Interviewer: What part of the target does this binder cover?

Designer: It covers a mostly helical face of the enamine deaminase RidA from an alphaproteobacterium. The surface is mixed: lysines and acids give it charge, histidine and glutamine add polar groups, and exposed tyrosine, tryptophan and isoleucine offer greasy patches. A nearby loop completes the site. The binder is a nanobody, which reaches this face with its three variable loops, CDR1, CDR2 and CDR3.

Interviewer: Which sequences are the starting point?

Designer: Numbering simply runs along each chain from its first residue, not by an antibody scheme.

Target, RidA: MIEHLTFSDGPKRVGPFSHAVKSDTYLFVTGQMPTLENEPSKLVSNDIRDQTHQVIKNLSTVLKKSNVPWENIIFVRIYLVNFQDFDIVNKIYETYFSKDKLPARTCIGVTGLAVGASIEIDLIAKT

Starting nanobody: QVQLQESGGGLVAAGGSLRLSCAASGNVDKIFATGWYRQAPGKERELVASINIVDKTKYADSVKGRFTISRDNAKNTVYLAMASLKPEDTAVYYCAALLFSSPLDFDDDDEENAYWGQGTQVTVSS

Backbone model:
Amino acid sequence: MIEHLTFSDGPKRVGPFSHAVKSDTYLFVTGQMPTLENEPSKLVSNDIRDQTHQVIKNLSTVLKKSNVPWENIIFVRIYLVNFQDFDIVNKIYETYFSKDKLPARTCIGVTGLAVGASIEIDLIAKT
Amino acid sequence: QVQLQESGGGLVAAGGSLRLSCAASGNVDKIFATGWYRQAPGKERELVASINIVDKTKYADSVKGRFTISRDNAKNTVYLAMASLKPEDTAVYYCAALLFSSPLDFDDDDEENAYWGQGTQVTVSS
């Protein structure tokens, strides 16, 4: 069973994608930008620390609307425009997870992200 | 620029219960963590409990199993439910919030960068 989840509120969609897709017992969450919830073209700020927190907040909103606990995240992908941000992003990221339940993860550098963002994160969670 | 208003303190007999509330106003959308600290006379201020935007919680060992922190996003309010209160829990309880540009989490150094409420007295009689 494949369910395409879209929500009338939360992080606004500005392209041809769902907020998330549920397939069997897995939830695939669309990559989130560090945008303000009602302003999909406006970044929270240019500060990577703010952007990392905001991306986490946007992912959390999608998970809550999908009725999936944050603890059920199993895989995370982090995309950075400036890989020099890796250490500070890691430091913020780790505050949101328990050390004994860290998800699998890929973190890579990219040449650019939508809306001029410095970070994007997507994830897979178990329902 | 956030303002925090605590309520729910008071006098209670040992074994009793109280619920503290911390209502936030102002730039509340940028709060990433909210915590409760307490300071007893002659003692250092200590973190009692905290909760972040993904609902990850932390508790001091002295309160685990008796205190519960929770968040109501619709009311921009964080609660501390305190049960099985002991005279040793007597203190002024302070709410603190960290905003996105603040240090990374509550610890000893993060107190300098937090927004604080005015405090509410909790007194537990023996």

Everything said here about structure or effect is computed: the complexes are predicted, and each is judged by how its modelled interface looks, not by a measurement.

Interviewer: The first trial changes four binder residues: F to I at position 32, N to F at 52, S to G at 101 and L to I at 104. What do the old residues do?

Designer: In CDR1, F32 rests on the target's H53. In CDR2, the N52 side chain hydrogen-bonds to the backbone of T95 and lies against Y96. In CDR3, S101 bonds to D50 through both backbone and side chain, while L104 covers K91 and I92.

The set is disfavored by the calculation, and the start remains the current lead. The model no longer places the binder with confidence, so there are no new contacts to trust. Losing the polar groups of N52 and S101 may contribute, but four mutations together cannot be separated.

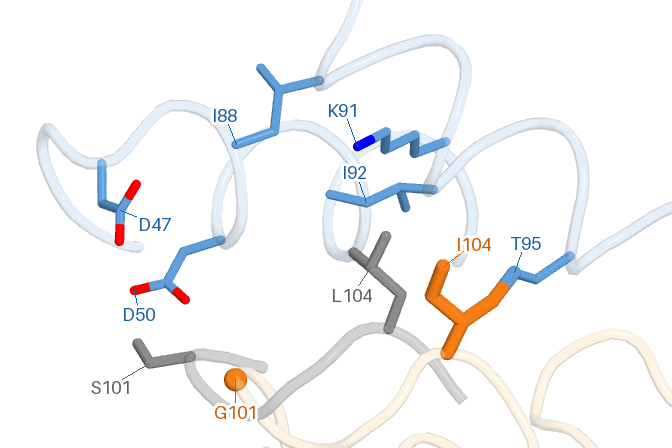
Close-up of L to I at position 104 and S to G at 101, with old side chains gray, new ones orange, and target residues including D50, K91, I92 and T95 blue. Here and below, any dashes link polar atoms that lie close in one sampled model; a bond that most other predictions lack is treated as absent in the text.

Interviewer: The next trial pairs I to L at position 53 with F to Y at position 100. Where do these sit?

Designer: I53, in CDR2, lies against the target's K57 and Y96. F100, in CDR3, nestles among V44, D50, H53 and Q54.

The calculation favors this pair, which becomes the current lead. L53 keeps the same two neighbors. Y100 keeps all four of its own and adds a hydrogen bond to Q54, although the backbone bond from S101 to D50 disappears. The likely benefit is tyrosine's hydroxyl, which gives an aromatic ring a polar partner, but this trial alone cannot divide the credit.

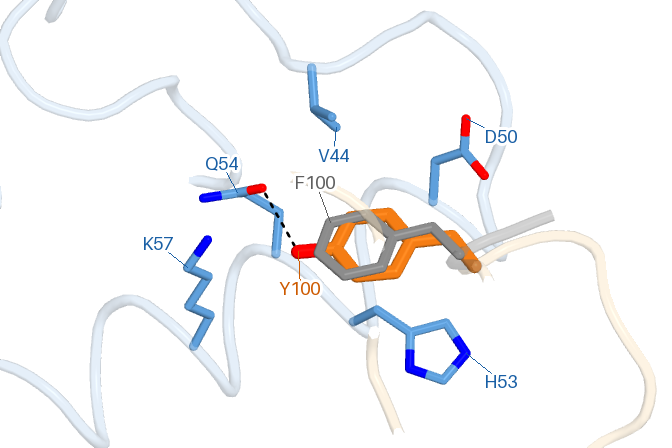
Close-up of F to Y at position 100, with target residues V44, D50, H53, Q54 and K57.

Interviewer: Now a single mutation, F to H at position 32. What is at stake?

Designer: F32 is the CDR1 ring that sits against the target's H53.

This mutation is predicted to be helpful, and H32 joins the current lead. The new side chain still packs against H53, while K56 loses its bond to the backbone of T95. Histidine is also aromatic but more polar, which may suit this mixed surface better. The listed contacts show no clear gain, so that reason stays tentative.

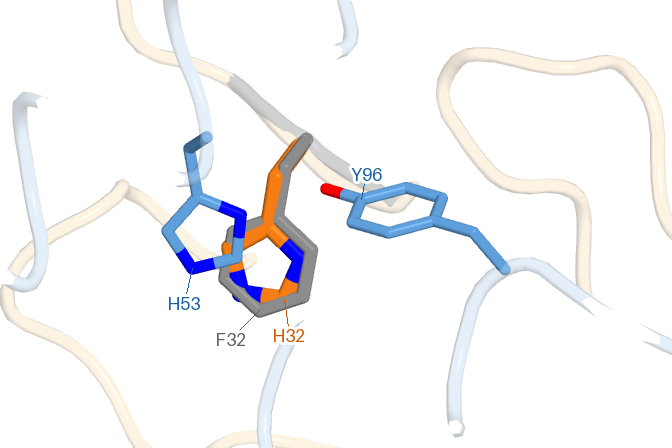
Close-up of F to H at position 32, with target residues H53 and Y96.

Interviewer: The following trial combines L to P at position 104 with E to D at position 112, both in CDR3. What do those residues touch?

Designer: L104 covers the target's K91 and I92. E112 has no steady contact with the target.

The pair is predicted to be strongly harmful, so the current lead is unchanged. The confident placement is gone. Proline is more rigid and offers less greasy surface than leucine, a plausible problem, but the pair does not show which mutation matters.

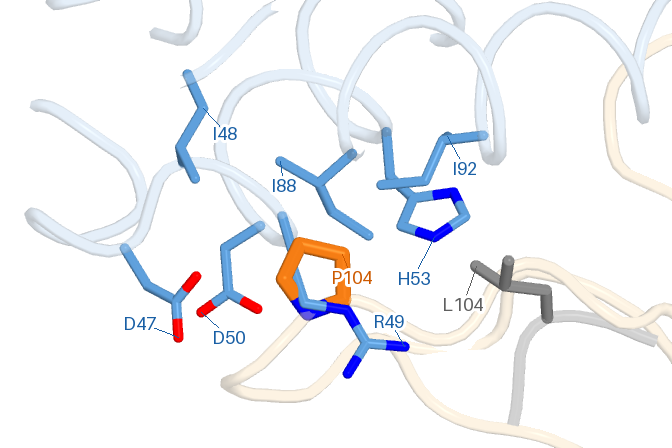
Close-up of L to P at position 104, laid onto the earlier design's pose, with target residues including D50, H53, I88 and I92.

Interviewer: What about L to P at position 104 by itself?

Designer: The question is the same: can proline replace the leucine that lies on K91 and I92?

Alone, it is again strongly disfavored by the calculation, and the current lead keeps L104. No reliable new contacts emerge. So proline is enough to cause a large predicted loss in this version of the loop, probably because it changes the loop's freedom as well as its greasy contact.

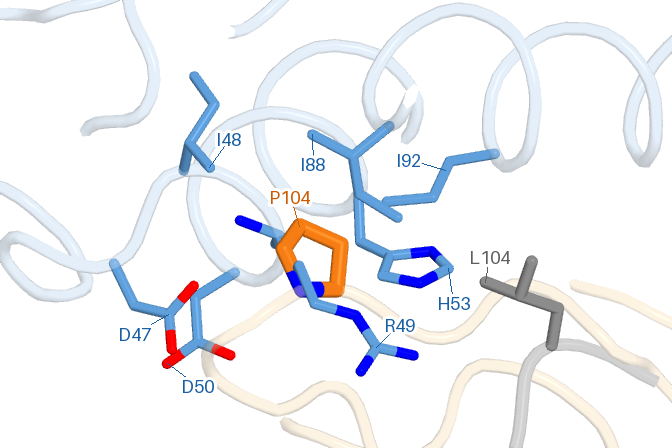
Close-up of the single mutation L to P at position 104, laid onto the earlier design's pose, with target residues including D50, H53, I88 and I92.

Interviewer: The next trial takes Y back to F at position 100 and changes S to Y at position 102. What do they do in the current lead?

Designer: Y100 packs among V44, D50, H53 and Q54 and hydrogen-bonds to Q54. Its CDR3 neighbor S102 makes no steady target contact.

Together they are predicted to be very harmful, and the current lead stands. The binder loses its confident position. Phenylalanine cannot make the bond to Q54, and a bulky tyrosine at 102 may disturb the loop. Either could matter, and the trial does not separate them.

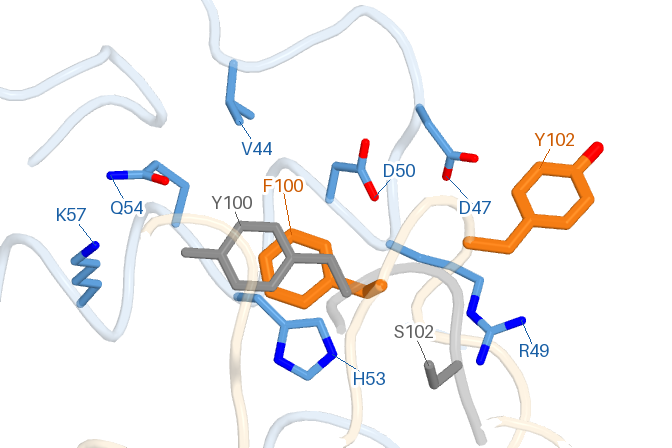
Close-up of Y to F at position 100 and S to Y at 102, laid onto the earlier design's pose, with target residues including V44, D50, H53 and Q54.

Interviewer: Now V to A at position 54 comes with Y to W at position 100. What are the old contacts?

Designer: V54, in CDR2, fills space against the target's W70 and Y96. Y100 has its four neighbors and the bond to Q54.

The calculation strongly disfavors the combination, leaving the current lead as it is. Again, no placement is dependable. Alanine offers less greasy surface at 54, while tryptophan is bulkier than tyrosine at 100. The share of each is unknown.

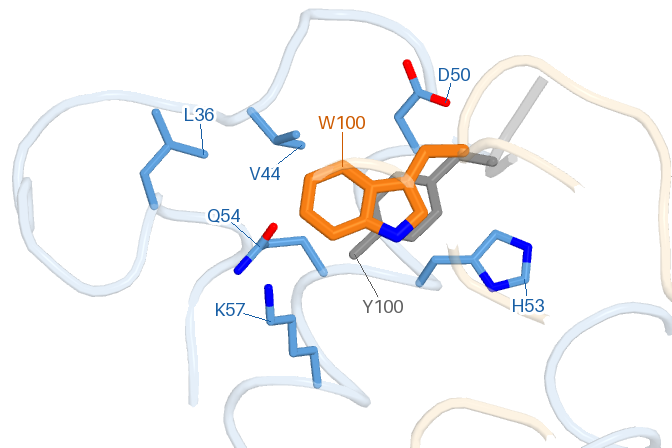
Close-up of Y to W at position 100, with target residues including V44, D50, H53, Q54 and K57.

Interviewer: Next is L to I at position 53. What does the leucine contribute?

Designer: L53 lies on K57 and Y96 of the target.

The mutation is predicted to be harmless, with no real change, and the current lead keeps leucine. I53 touches K57 and Y96, adds I56, and gains a backbone hydrogen bond to S60. Those extras bring no predicted advantage. The two side chains are similar in size and greasiness, which probably explains the near tie. It also hints that Y100 matters more than L53 in the earlier pair, though CDR1 has changed since then.

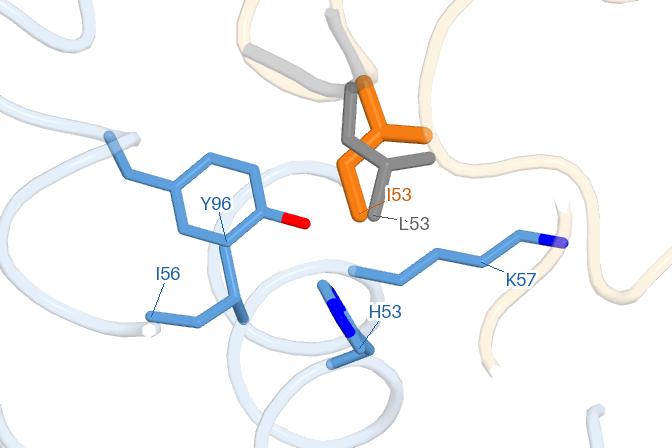
Close-up of L to I at position 53, with target residues H53, I56, K57 and Y96.

Interviewer: The next mutation is D to E at position 55. What is its partner?

Designer: D55, in CDR2, forms a salt bridge with the target's K64.

The calculation sees essentially no difference, so D55 stays in the current lead. E55 makes the same salt bridge. Both side chains are negatively charged, and the extra length of glutamate appears to be tolerated.

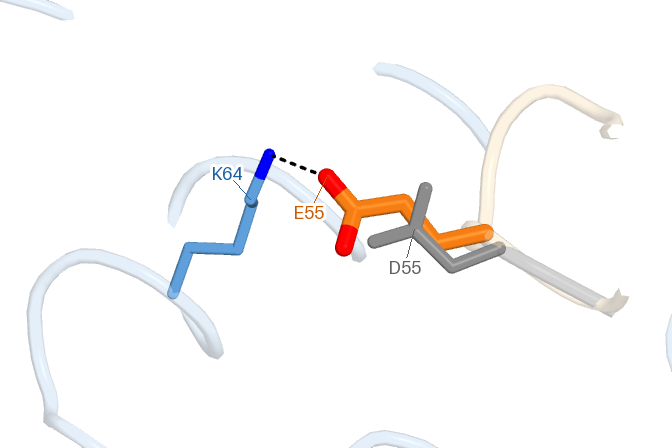
Close-up of D to E at position 55, with target residue K64.

Interviewer: Four mutations come next: H to I at position 32, N to K at 52, Y to E at 100 and S to G at 102. What do they replace?

Designer: H32 packs on H53. N52 bonds to the backbone of T95 and touches Y96. Y100 fills its pocket and bonds to Q54, while S102 has no steady contact.

The group is predicted to be severely harmful, and the current lead does not move. Its pose is too uncertain to supply new contacts. One likely difficulty is E100, which trades an aromatic ring for a negative charge near the target's D50. The other three mutations may also contribute.

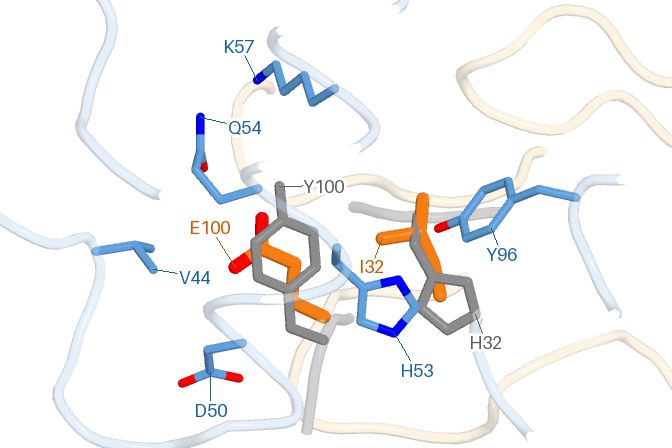
Close-up of Y to E at position 100 and H to I at 32, with target residues including D50, H53, Q54 and Y96.

Interviewer: What happens with only Y to S at position 100?

Designer: This isolates the residue that packs on V44, D50, H53 and Q54 and bonds to Q54.

It is plainly disfavored by the calculation, so Y100 remains in the current lead. S100 hydrogen-bonds to D50 and touches D50 and H53, but no longer reaches V44 or Q54. The backbone bond from D29 to K57 is lost too. Serine is polar but small, so the likely cost is the missing aromatic bulk.

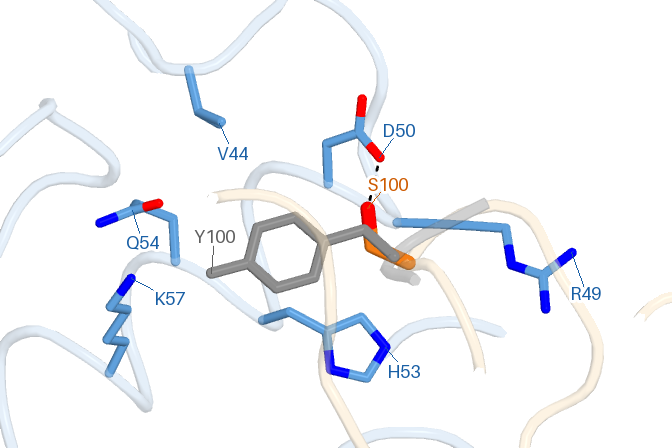
Close-up of Y to S at position 100, with target residues including V44, D50, H53, Q54 and K57.

Interviewer: Another set has L to V at position 53, Y to W at 100, S to P at 101 and S to T at 102. Which contacts are involved?

Designer: L53 covers K57 and Y96, and Y100 has its usual packing and bond to Q54. S101 now only grazes D50, and S102 has no steady contact.

The prediction is strongly unfavorable, and the current lead is kept. The modelled placement loses its certainty. A rigid proline beside a bulkier tryptophan may upset CDR3, but no single mutation can be blamed.

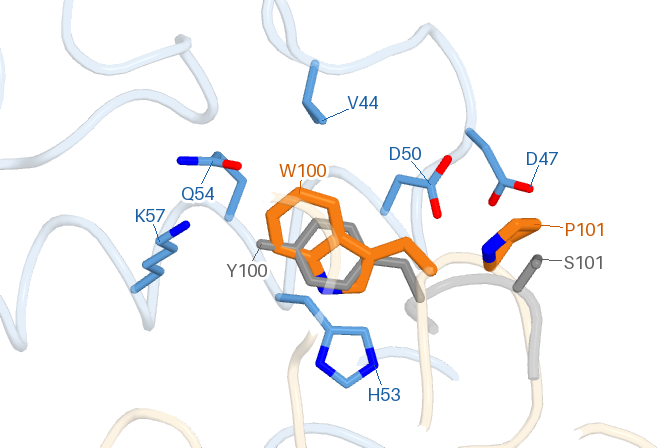
Close-up of Y to W at position 100 and S to P at 101, with target residues including V44, D50, H53 and Q54.

Interviewer: Then L to D at position 53 and L to M at position 104. What do these leucines cover?

Designer: L53 lies on K57 and Y96, and L104 on K91 and I92.

This pair is predicted to be very harmful, so both leucines stay in the current lead. No trustworthy contacts replace theirs. Aspartate puts a charge where a greasy side chain had met Y96, a likely problem even with K57 nearby. The effect of methionine remains unresolved.

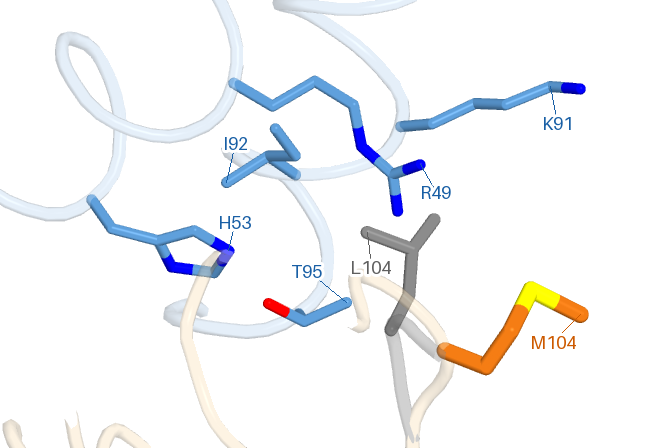
Close-up of L to M at position 104, laid onto the earlier design's pose, with target residues including K91, I92 and T95.

Interviewer: The next trial has four CDR3 mutations: L to P at position 104, D to E at 105, E to Q at 111 and N to S at 113. What is there beforehand?

Designer: L104 covers K91 and I92. D105, E111 and N113 have no steady target contacts in the current lead.

The calculation favors the set, and all four mutations enter the current lead. P104 touches only I92, while E105 now packs on T95. Q111 and S113 remain without steady contacts. Glutamate's extra length may help it reach T95. Since P104 alone is harmful, at least one companion seems to make it acceptable, but which one is unknown.

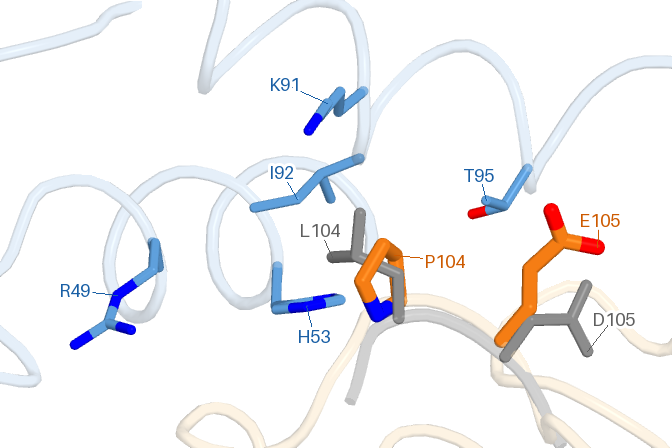
Close-up of L to P at position 104 and D to E at 105, with target residues including H53, K91, I92 and T95.

Interviewer: Now D to V at position 110. Does the aspartate touch the target?

Designer: No. D110 is in CDR3 but makes no steady contact.

Even so, the mutation is predicted to be severely harmful, and D110 stays in the current lead. The binder's placement becomes unreliable. Direct contacts do not explain this. Swapping a charged side chain for a greasy one may disturb the loop itself.

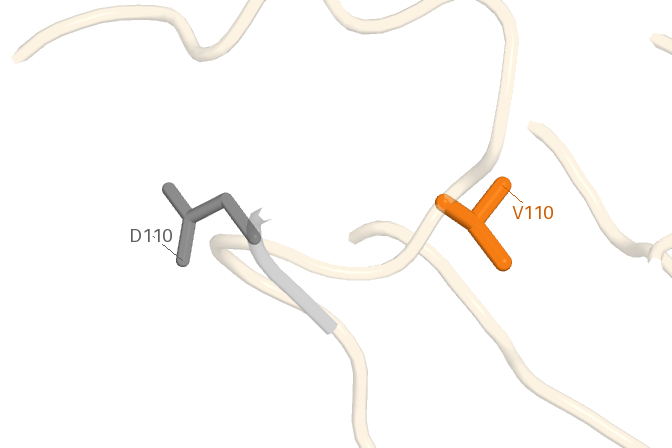
Close-up of D to V at position 110, laid onto the earlier design's pose, with no target residue near enough to be drawn.

Interviewer: And T to A at position 57 with E to D at position 112?

Designer: T57 is in CDR2 and E112 in CDR3, and neither steadily touches the target.

The pair is predicted to be harmless, making no meaningful difference, and the current lead keeps T57 and E112. The new residues make no steady contacts either. E105 comes near the target's E94, a pairing of like charges, without a visible penalty overall. Both mutations are modest and away from direct contact, which fits the result.

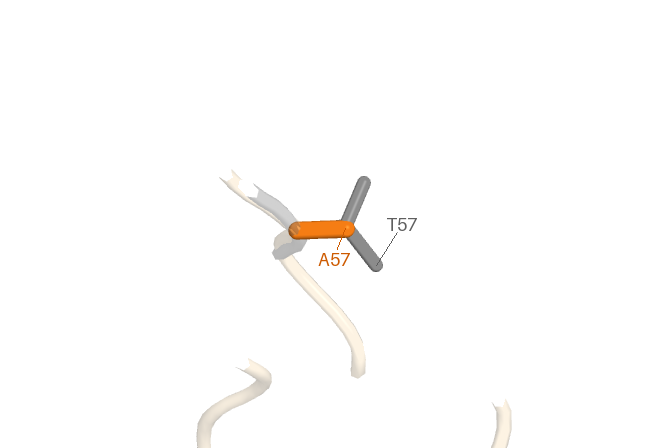
Close-up of T to A at position 57, with no target residue near enough to be drawn.

Interviewer: Which design is best overall?

Designer: It is the one carrying H32, L53, Y100, P104, E105, Q111 and S113. The calculation favors it by a large margin over the start, with a confident predicted interface.

Final nanobody: QVQLQESGGGLVAAGGSLRLSCAASGNVDKIHATGWYRQAPGKERELVASINLVDKTKYADSVKGRFTISRDNAKNTVYLAMASLKPEDTAVYYCAALLYSSPPEFDDDDQESAYWGQGTQVTVSS

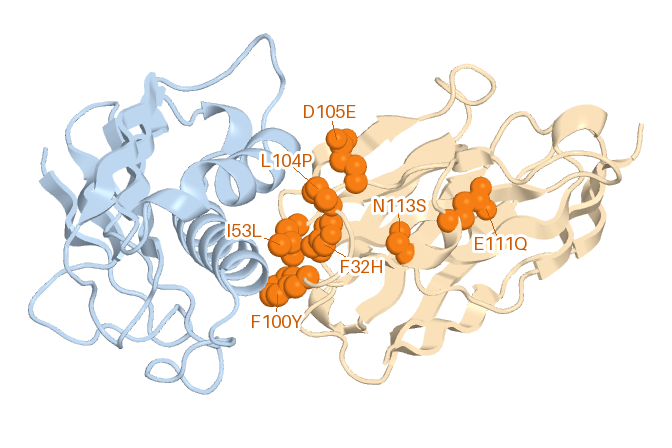
The whole final complex, with the target pale blue, the binder pale orange, and the side chains that differ from the start shown as orange spheres.

Interviewer: What does this target want from a binder?

Designer: The predictions favor an aromatic side chain with a polar tip at position 100: tyrosine fills the space by V44, D50 and H53 and bonds to Q54. Serine alone is too small. Phenylalanine, tryptophan and glutamate do badly there only in combinations, so their individual costs remain uncertain.

In CDR2, position 53 wants a greasy side chain against K57 and Y96, and leucine and isoleucine serve about equally. Aspartate there is a poor bet, though it is tested only with another mutation. Position 55 wants a negative charge for K64, from either aspartate or glutamate. Keeping N52 for the T95 backbone and V54 for W70 and Y96 is sensible, but neither is tested alone.

In CDR1, histidine at 32 is favored over phenylalanine against H53. In CDR3, position 104 depends on its surroundings: leucine suits the earlier loop, while proline is favored only alongside E105, Q111 and S113. A residue that touches nothing is not automatically free to change, either. D110 looks important, whereas the small changes at 57 and 112 are tolerated together in the final loop.